Q: The target is a cupin type-2 domain-containing protein, possibly just one domain of it: MPKKLSDFPVHLGRGGLAATLPAFTGEMQWYEEYERLYPDDGAEGRLVSLHTFSSPWTMWEMHPKGHELVFCISGDLVLIRELPDGTEQRVALTAGDYAINPPGVWHTADVEGEASVVFITAGEGTCHRQRIPSDV

The starting binder is a nanobody: QVQLQESGGGLVQAGGSLRLSCAGSGRPAGILGNAWFRQAPGKEREFVSSIFKKDGSTVYRDSVKGRFTIARDNAANAVYLQMNSLKPEDTAVYYCAAISYLARGEYWGQGTQVTVSS

Backbone model:
């Protein structure tokens, strides 16, 4: 039976492992349990997930321990990065486009209408801070 | 599945006040925070306010700053929006959101109508 990535994320691990994860809840407990499942994979472990957005993000994120692939599969997403010098970089993504967030780079996003996005994330140690989304 | 329920909307005269409530807003456990958005007829949904669960810090869109106050009751797992000095342009459906870990996957209520008459 095929699975929806939005319901059952995938762990990519050492030795070419691809494993279906438990049903996604979005809770911190889900991520904490996931991290316990593959403790030896370290920076090799990647979480593959799909999310749909209909509003600007209210948080900035930063992944300190690895790169993140951001694949837009439908709609329009503007990825917004804070560069080391404090300036803002905006990257417009449409269906089929991707971008890569380097480790340590703060990022957020704007969405007009709706966008569906696949993330491939080395997410250990992820940090968040508040954002004020721009007025439309 | 998390279900958020807004309440406290209604009809109020300009200059009046309303207090919106969002039940279930602290579910699931480990959310990053809560936000209020609003949508007027024919307009895009817009950010109103948010509160970060970790440290209680708050942010507001400029047009409501000083008039609206967001607050979170951690014991009750609820979030509130106190709206003072209401203006006709505040008329909208107000939506509560709980923001999941990694800022992906948001949980939304069905909305509560606020109507401000002159």
């Amino acid at each position: 039976m095929p699975k929806k990535l939005s319901d059952f994320p995938v762990h990519l691990g050492r030795g070419g492992l691809a494993a279906t994860l438990p049903a996604f809840t979005g809770e911190m407990q889900w991520y904490e349990e996931y991290e316990r499942l593959y403790p030896d994979d370290g920076a090799e472990g990647r979480l593959v997930s799909l999310h749909t957005f209909s509003s600007p993000w209210t948080m900035w994120e930063m992944h300190p321990k690895g790169h993140e692939l951001v694949f837009c599969i439908s709609g329009d997403l503007v990825l917004i990065r804070e560069l080391p010098d404090g300036t803002e970089q905006r990257v417009a993504l449409t269906a089929g486009d991707y971008a890569i967030n380097p480790p340590g780079v703060w990022h957020t996003a704007d969405v007009e209408g709706e966008a569906s996005v696949v993330f491939i994330t080395a997410g250990e140690g992820t940090c968040h801070r508040q954002r004020i989304p721009s007025d439309v | 599945q998390v279900q958020l329920q807004e309440s406290g909307g209604g009809l109020v005269q300009a200059g009046g006040s309303l207090r919106l409530s969002c039940a279930g807003s602290g579910r699931p456990a480990g959310i990053l925070g809560n936000a209020w958005f609003r949508q007027a007829p024919g307009k895009e949904r817009e950010f109103v306010s948010s509160i970060f669960k970790k440290d209680g810090s708050t942010v507001y869109r400029d047009s409501v700053k000083g008039r609206f106050t967001i607050a979170r009751d951690n014991a009750a797992n609820a979030v509130y929006l106190q709206m003072n000095s209401l203006k006709p342009e505040d008329t909208a459906v107000y939506y509560c959101a709980a923001i999941s870990y990694l800022a992906r996957g948001e949980y939304w209520g069905q909305g509560t109508q606020v109507t401000v008459s002159s």

Where do they meet?

A: Every structure and outcome here is predicted, and none rests on a binding measurement. Numbering is sequential along each chain, not by an antibody scheme.

In the binder's CDR3, Arg104 lies against target His51 and Phe119 and forms salt bridges with target Glu61 and Glu68, while Tyr101 rests on target Met28 and Tyr31. Binder Leu32 in CDR1 and Phe52 in CDR2 cover target Met59, and binder Ser50 and Ser57 hydrogen-bond to target Gln130.

Q: What does L102G+G105L do?

A: It is predicted to be advantageous, and this becomes the working design. Binder Leu102 contacts target Tyr31 and Thr126 and makes a backbone hydrogen bond to target His128, whereas glycine only skims that area. Binder Leu105 brushes target Ser55, Pro56 and Thr58. Contacts are mostly lost, so they don't explain the gain.

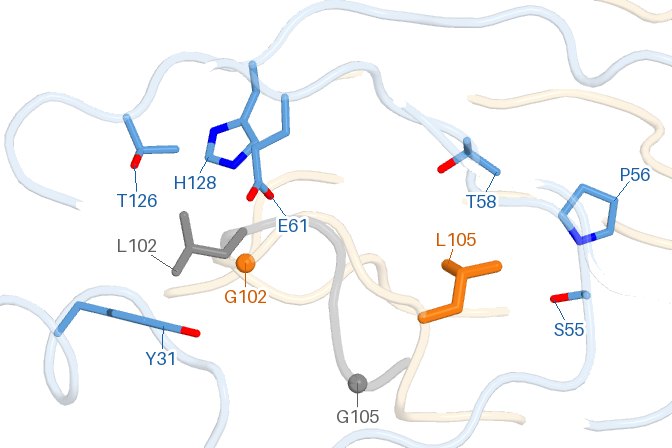
L102G+G105L near target Tyr31, Thr58 and His128, with old side chains gray, new ones orange and target residues blue. Here and below, any dashes link polar atoms that lie close in one sampled model; a bond that most other predictions lack is treated as absent in the text.

Q: How about S57D+Y107G?

A: That design is predicted to bind far worse, with no reliable placement on the target. Before the edits, binder Ser57 has a backbone hydrogen bond to target Gln130, and binder Tyr107 bonds to the backbone of target Thr25. Either the added charge or the missing tyrosine could be responsible.

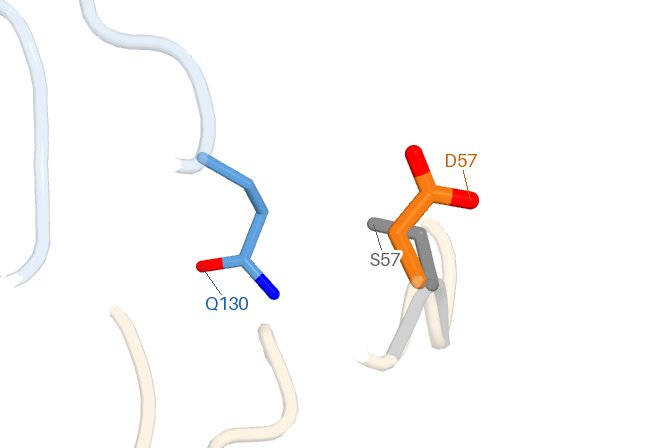
S57D beside target Gln130, overlaid on the working design's pose.

Q: And S57R+G102L?

A: Predicted binding is far worse, and the pose is uncertain. Leucine at binder position 102 fits in the starting design, so suspicion falls more on arginine, which puts a long, charged chain where a small serine meets target Gln130.

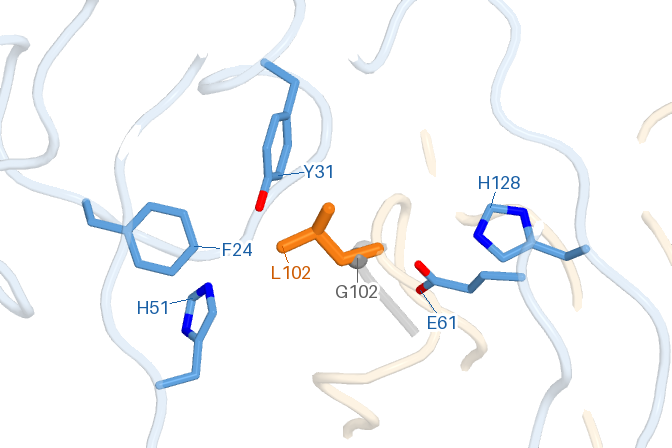
G102L among target Tyr31, Glu61 and His128.

Q: What happens with G30K+Y101L+R104K?

A: The combination is predicted to be damaging. Binder Lys30 adds a salt bridge to target Glu32, and binder Lys104 keeps arginine's acidic and aromatic partners. Binder Leu101, however, loses tyrosine's backbone hydrogen bond with target Gly26 and its contact with target Glu27. That loss may outweigh the new bridge, though lysine could also be an imperfect substitute for arginine.

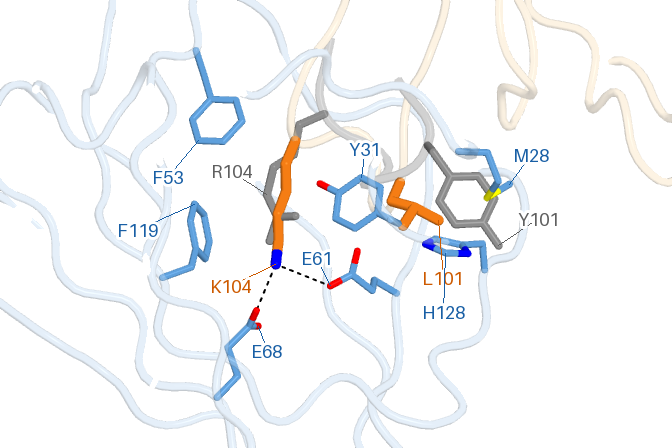
Y101L+R104K with target Met28, Tyr31, Glu61 and Glu68.

Q: How does Y101W+R104P fare?

A: It is predicted to bind worse. Binder Trp101 retains tyrosine's contacts and adds target His128. Binder Pro104 touches target Phe53 and Trp57 but has no charge to pair with target Glu61 and Glu68. Losing those salt bridges is the likelier cause, and proline may also distort the loop, since neighboring Ala103 leaves target Met59.

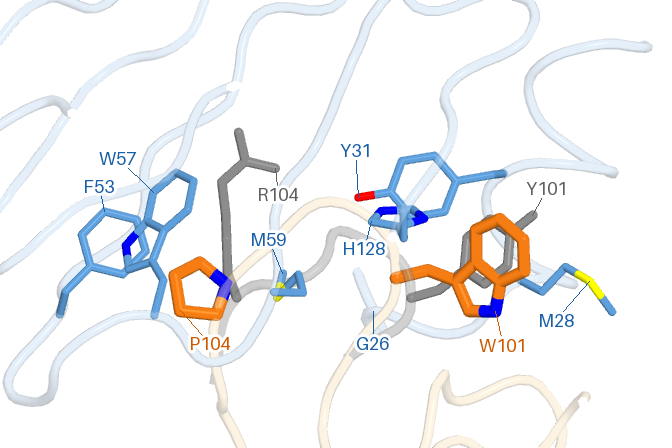
Y101W+R104P with target Gly26, Tyr31, Phe53 and Trp57.

Q: What about F52H+R104K?

A: This pair is predicted to be very damaging, leaving no dependable pose. Lys104 reaches both target glutamates in an earlier design, which points toward His52. A more polar ring may be a poor replacement for the binder's phenylalanine against the hydrophobic side chain of target Met59.

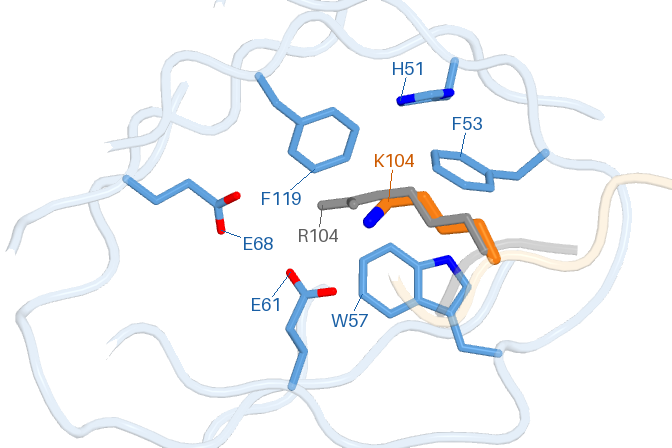
R104K amid target His51, Glu61, Glu68 and Phe119.

Q: And S57R+G102Q+R104F?

A: Binding is expected to be far worse, and the new contacts can't be assigned. Phenylalanine at binder position 104 might suit the target's nearby aromatic rings, but it cannot form arginine's salt bridges. The other edits both replace small residues with long ones, so the blame can't be divided.

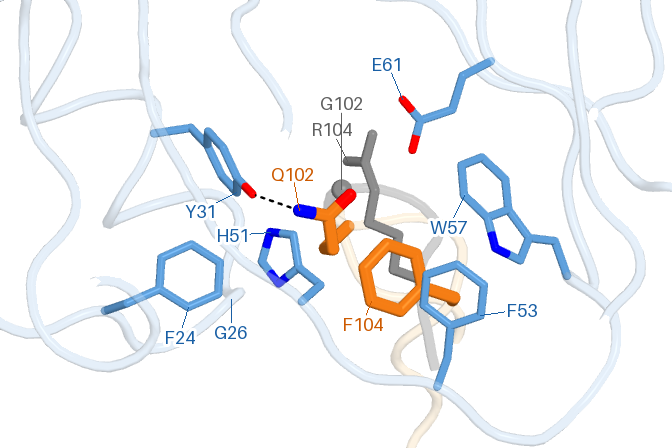
G102Q+R104F near target Tyr31, His51, Phe53 and Glu61.

Q: What comes of P28T+F52L?

A: It is predicted to bind better and takes over as the working design. Binder Pro28 only grazes target Glu27, and threonine makes no lasting contact. Binder Leu52 meets target Met59 and Gln130, as phenylalanine does. Elsewhere, binder Ser57 gains a hydrogen bond to target Gln130 and binder Leu105 settles against target Thr58, but binder Leu32 leaves target Met59 and His128. This mixed exchange offers no clear explanation.

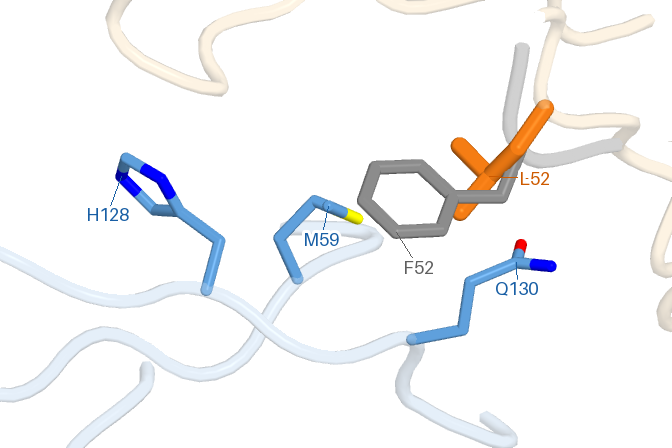
F52L beside target Met59, His128 and Gln130.

Q: What does I31L+G33A+L52F do?

A: It is predicted to be strongly advantageous, and all three edits enter the working design. The restored binder Phe52 reaches target Arg129 as well as Met59 and Gln130. Binder Ala33 lightly touches target Met59, unlike glycine, while position 31 stays out of steady contact. Between them, Leu32 regains target Met59 and His128.

Phe52 is also present in the less favorable design that precedes P28T+F52L, so the CDR1 edits appear to help as a group, perhaps by shaping the loop.

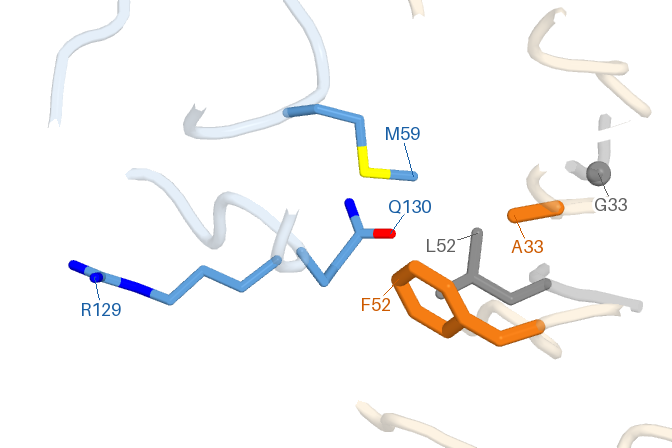
G33A+L52F with target Met59, Arg129 and Gln130.

Q: How about L32P+Y101L?

A: That is predicted to bind far worse, in a shifted pose. Binder Pro32 contacts target Met28 instead of Met59 and His128. Binder Leu101 moves onto that vacated patch, giving up target Tyr31 and the backbone bond with target Gly26. The original leucine and tyrosine may hold the two loops in register.

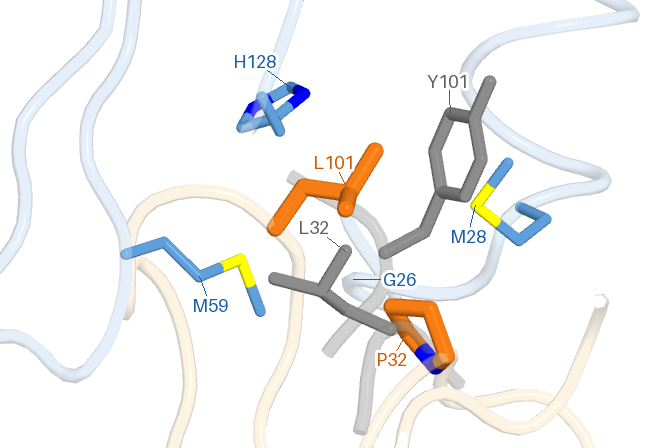
L32P+Y101L near target Met28, Met59 and His128, with the old binder overlaid on the new pose.

Q: And L32T+S50Y+L105V?

A: These edits are predicted to be severely damaging, and no trustworthy pose emerges. They shorten binder Leu32, which covers target Met59 and His128, and binder Leu105, which now rests on target Phe24. They also put a large ring where binder Ser50 hydrogen-bonds to target Gln130. Any of these could matter.

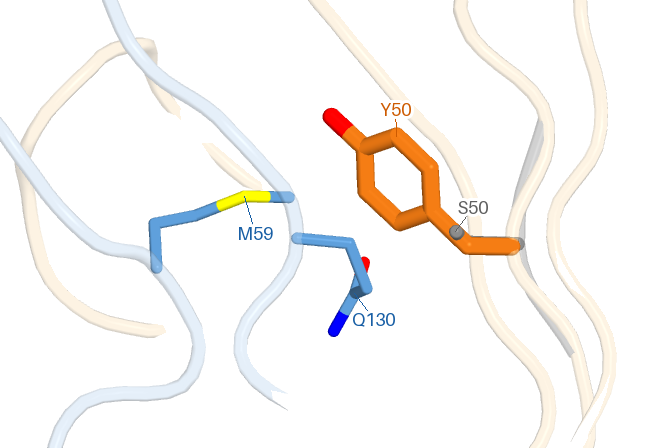
S50Y near target Met59 and Gln130, overlaid on the working design's pose.

Q: What is the result of L32I+L105Y?

A: Far worse binding is predicted, without a settled pose. Isoleucine branches closer to the backbone than leucine and may fit target Met59 and His128 less well, while tyrosine may be too large beside target Phe24. Neither effect is isolated.

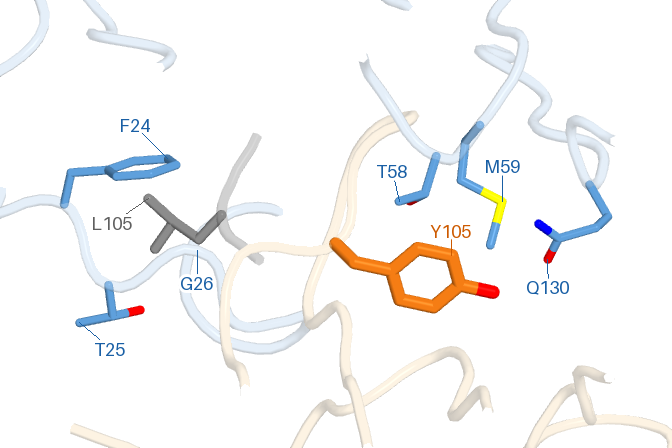
L105Y near target Phe24, Thr25 and Thr58, superimposed on the working design's pose.

Q: What about G30N+G102L+A103L?

A: The design is predicted to bind far worse. Binder Asn30 gains a backbone bond with target Met28, binder Leu102 adds target Tyr31 and Thr126, and binder Leu103 adds target Trp57 and Glu61 to alanine's contacts. The richer contacts don't account for the result, though larger residues might strain the loops.

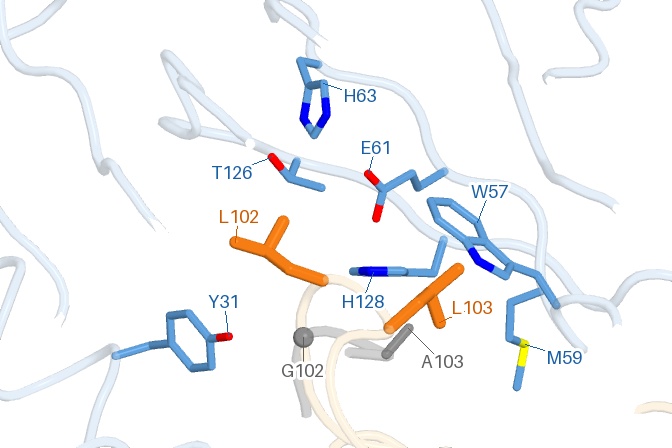
G102L+A103L among target Tyr31, Trp57, Met59 and His128.

Q: How does R27N+S50W turn out?

A: It is predicted to be highly damaging, and the binder can't be placed with confidence. Asparagine cannot keep the salt bridge that binder Arg27 makes with target Glu27 in the working design. Tryptophan may also crowd the spot where serine bonds to target Gln130.

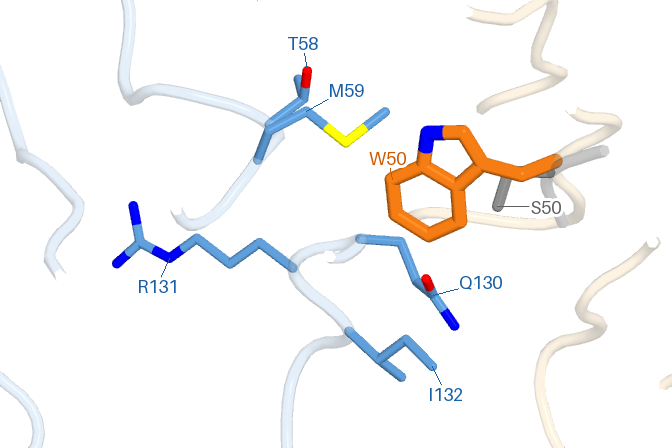
S50W beside target Thr58, Met59 and Gln130.

Q: And L32G+S50Y?

A: Modelled binding is far worse, with the pose unresolved. Glycine removes the binder side chain that covers target Met59 and His128, while tyrosine adds bulk at target Gln130. The design may therefore leave a gap in one place and crowd another.

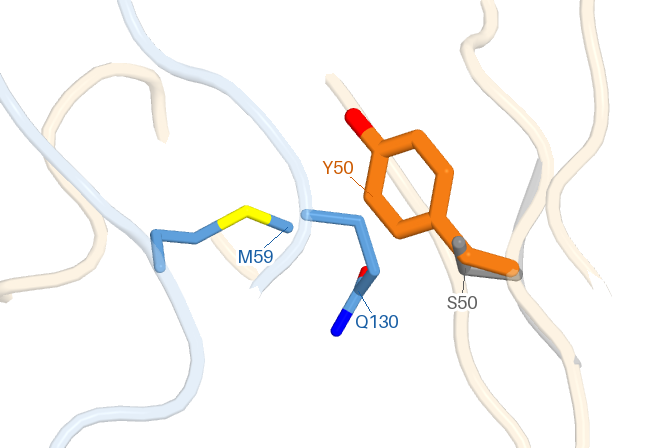
S50Y with target Met59 and Gln130, laid over the working design's pose.

Q: What does S50Y+I99T give?

A: This too is predicted to be very damaging, with no clear pose. Threonine puts a smaller, polar side chain where binder Ile99 meets target Met59. Every design with a large aromatic at binder position 50 lacks a reliable pose, which suggests limited room there, although each carries other edits.

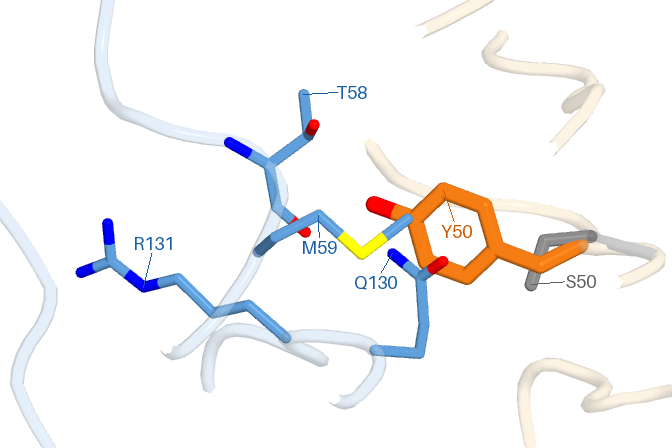
S50Y near target Thr58, Met59, Gln130 and Arg131, overlaid on the working design's pose.

Q: How about R27F+F52L+L105V?

A: It is predicted to bind far worse. Binder Phe27 loses arginine's salt bridge to target Glu27, and binder Leu52 no longer reaches target Arg129, while binder Val105 keeps target Phe24. Binder Ile99 and Ala103 also come off target Met59. Leu52 appears in an earlier favorable design, so the cost may lie in the lost bridge or in the combination.

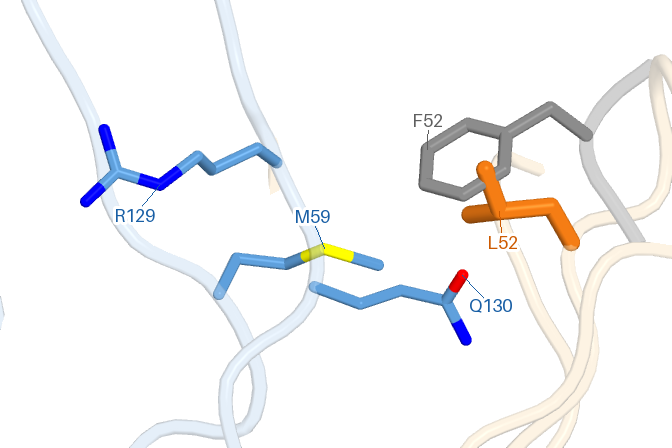
F52L against target Met59, Arg129 and Gln130.

Q: And L32I+Y101Q?

A: The pair is predicted to be strongly damaging. Binder Ile32 keeps target His128 but trades target Met59 for Met28. Binder Gln101 still contacts target Tyr31, now with a backbone hydrogen bond, yet loses target Met28 and the bond with target Gly26. Binder Ala103 also leaves target Met59 and His128, so poorer hydrophobic cover is a plausible cause.

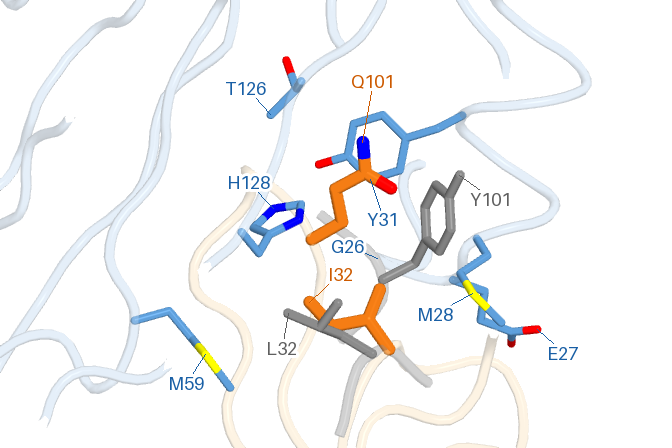
L32I+Y101Q with target Gly26, Met28, Tyr31 and Met59.

Q: Which design comes out best overall?

A: The working design, which carries P28T+I31L+G33A+L102G+G105L, is predicted to bind far better than the start, with a confidently modelled interface. Its sequence is: QVQLQESGGGLVQAGGSLRLSCAGSGRTAGLLANAWFRQAPGKEREFVSSIFKKDGSTVYRDSVKGRFTIARDNAANAVYLQMNSLKPEDTAVYYCAAISYGARLEYWGQGTQVTVSS

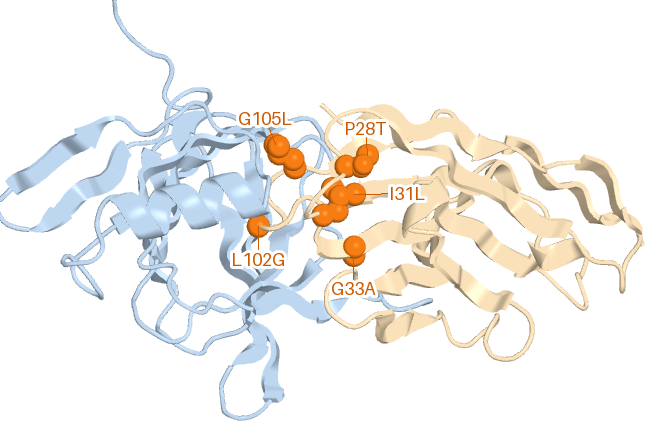
The whole final complex, with the target pale blue, the binder pale orange and side chains that differ from the start as orange spheres.

Q: What does this target want from a binder?

A: The predictions favor hydrophobic cover over target Met59, supplied by binder Leu32, Phe52, Ile99 and Ala103. They favor arginine at binder position 104, where a long, positive side chain can lie against aromatic rings and pair with target Glu61 and Glu68. At binder position 101 they favor tyrosine against target Met28 and Tyr31, and only the aromatic residues tried there keep the backbone bond with target Gly26.

Around this core, the favored design has a small, polar Ser50 bonding to target Gln130, Leu105 against target Phe24, and Arg27 and Arg61 paired with target Glu27 and Asp135.

Because the edits come in groups, advice on single positions is an inference. On the binder, the predictions argue against large rings at 50, charge at 57, bulk at 102 and 103, replacing Leu32, and removing the positive charge at 27 or 104.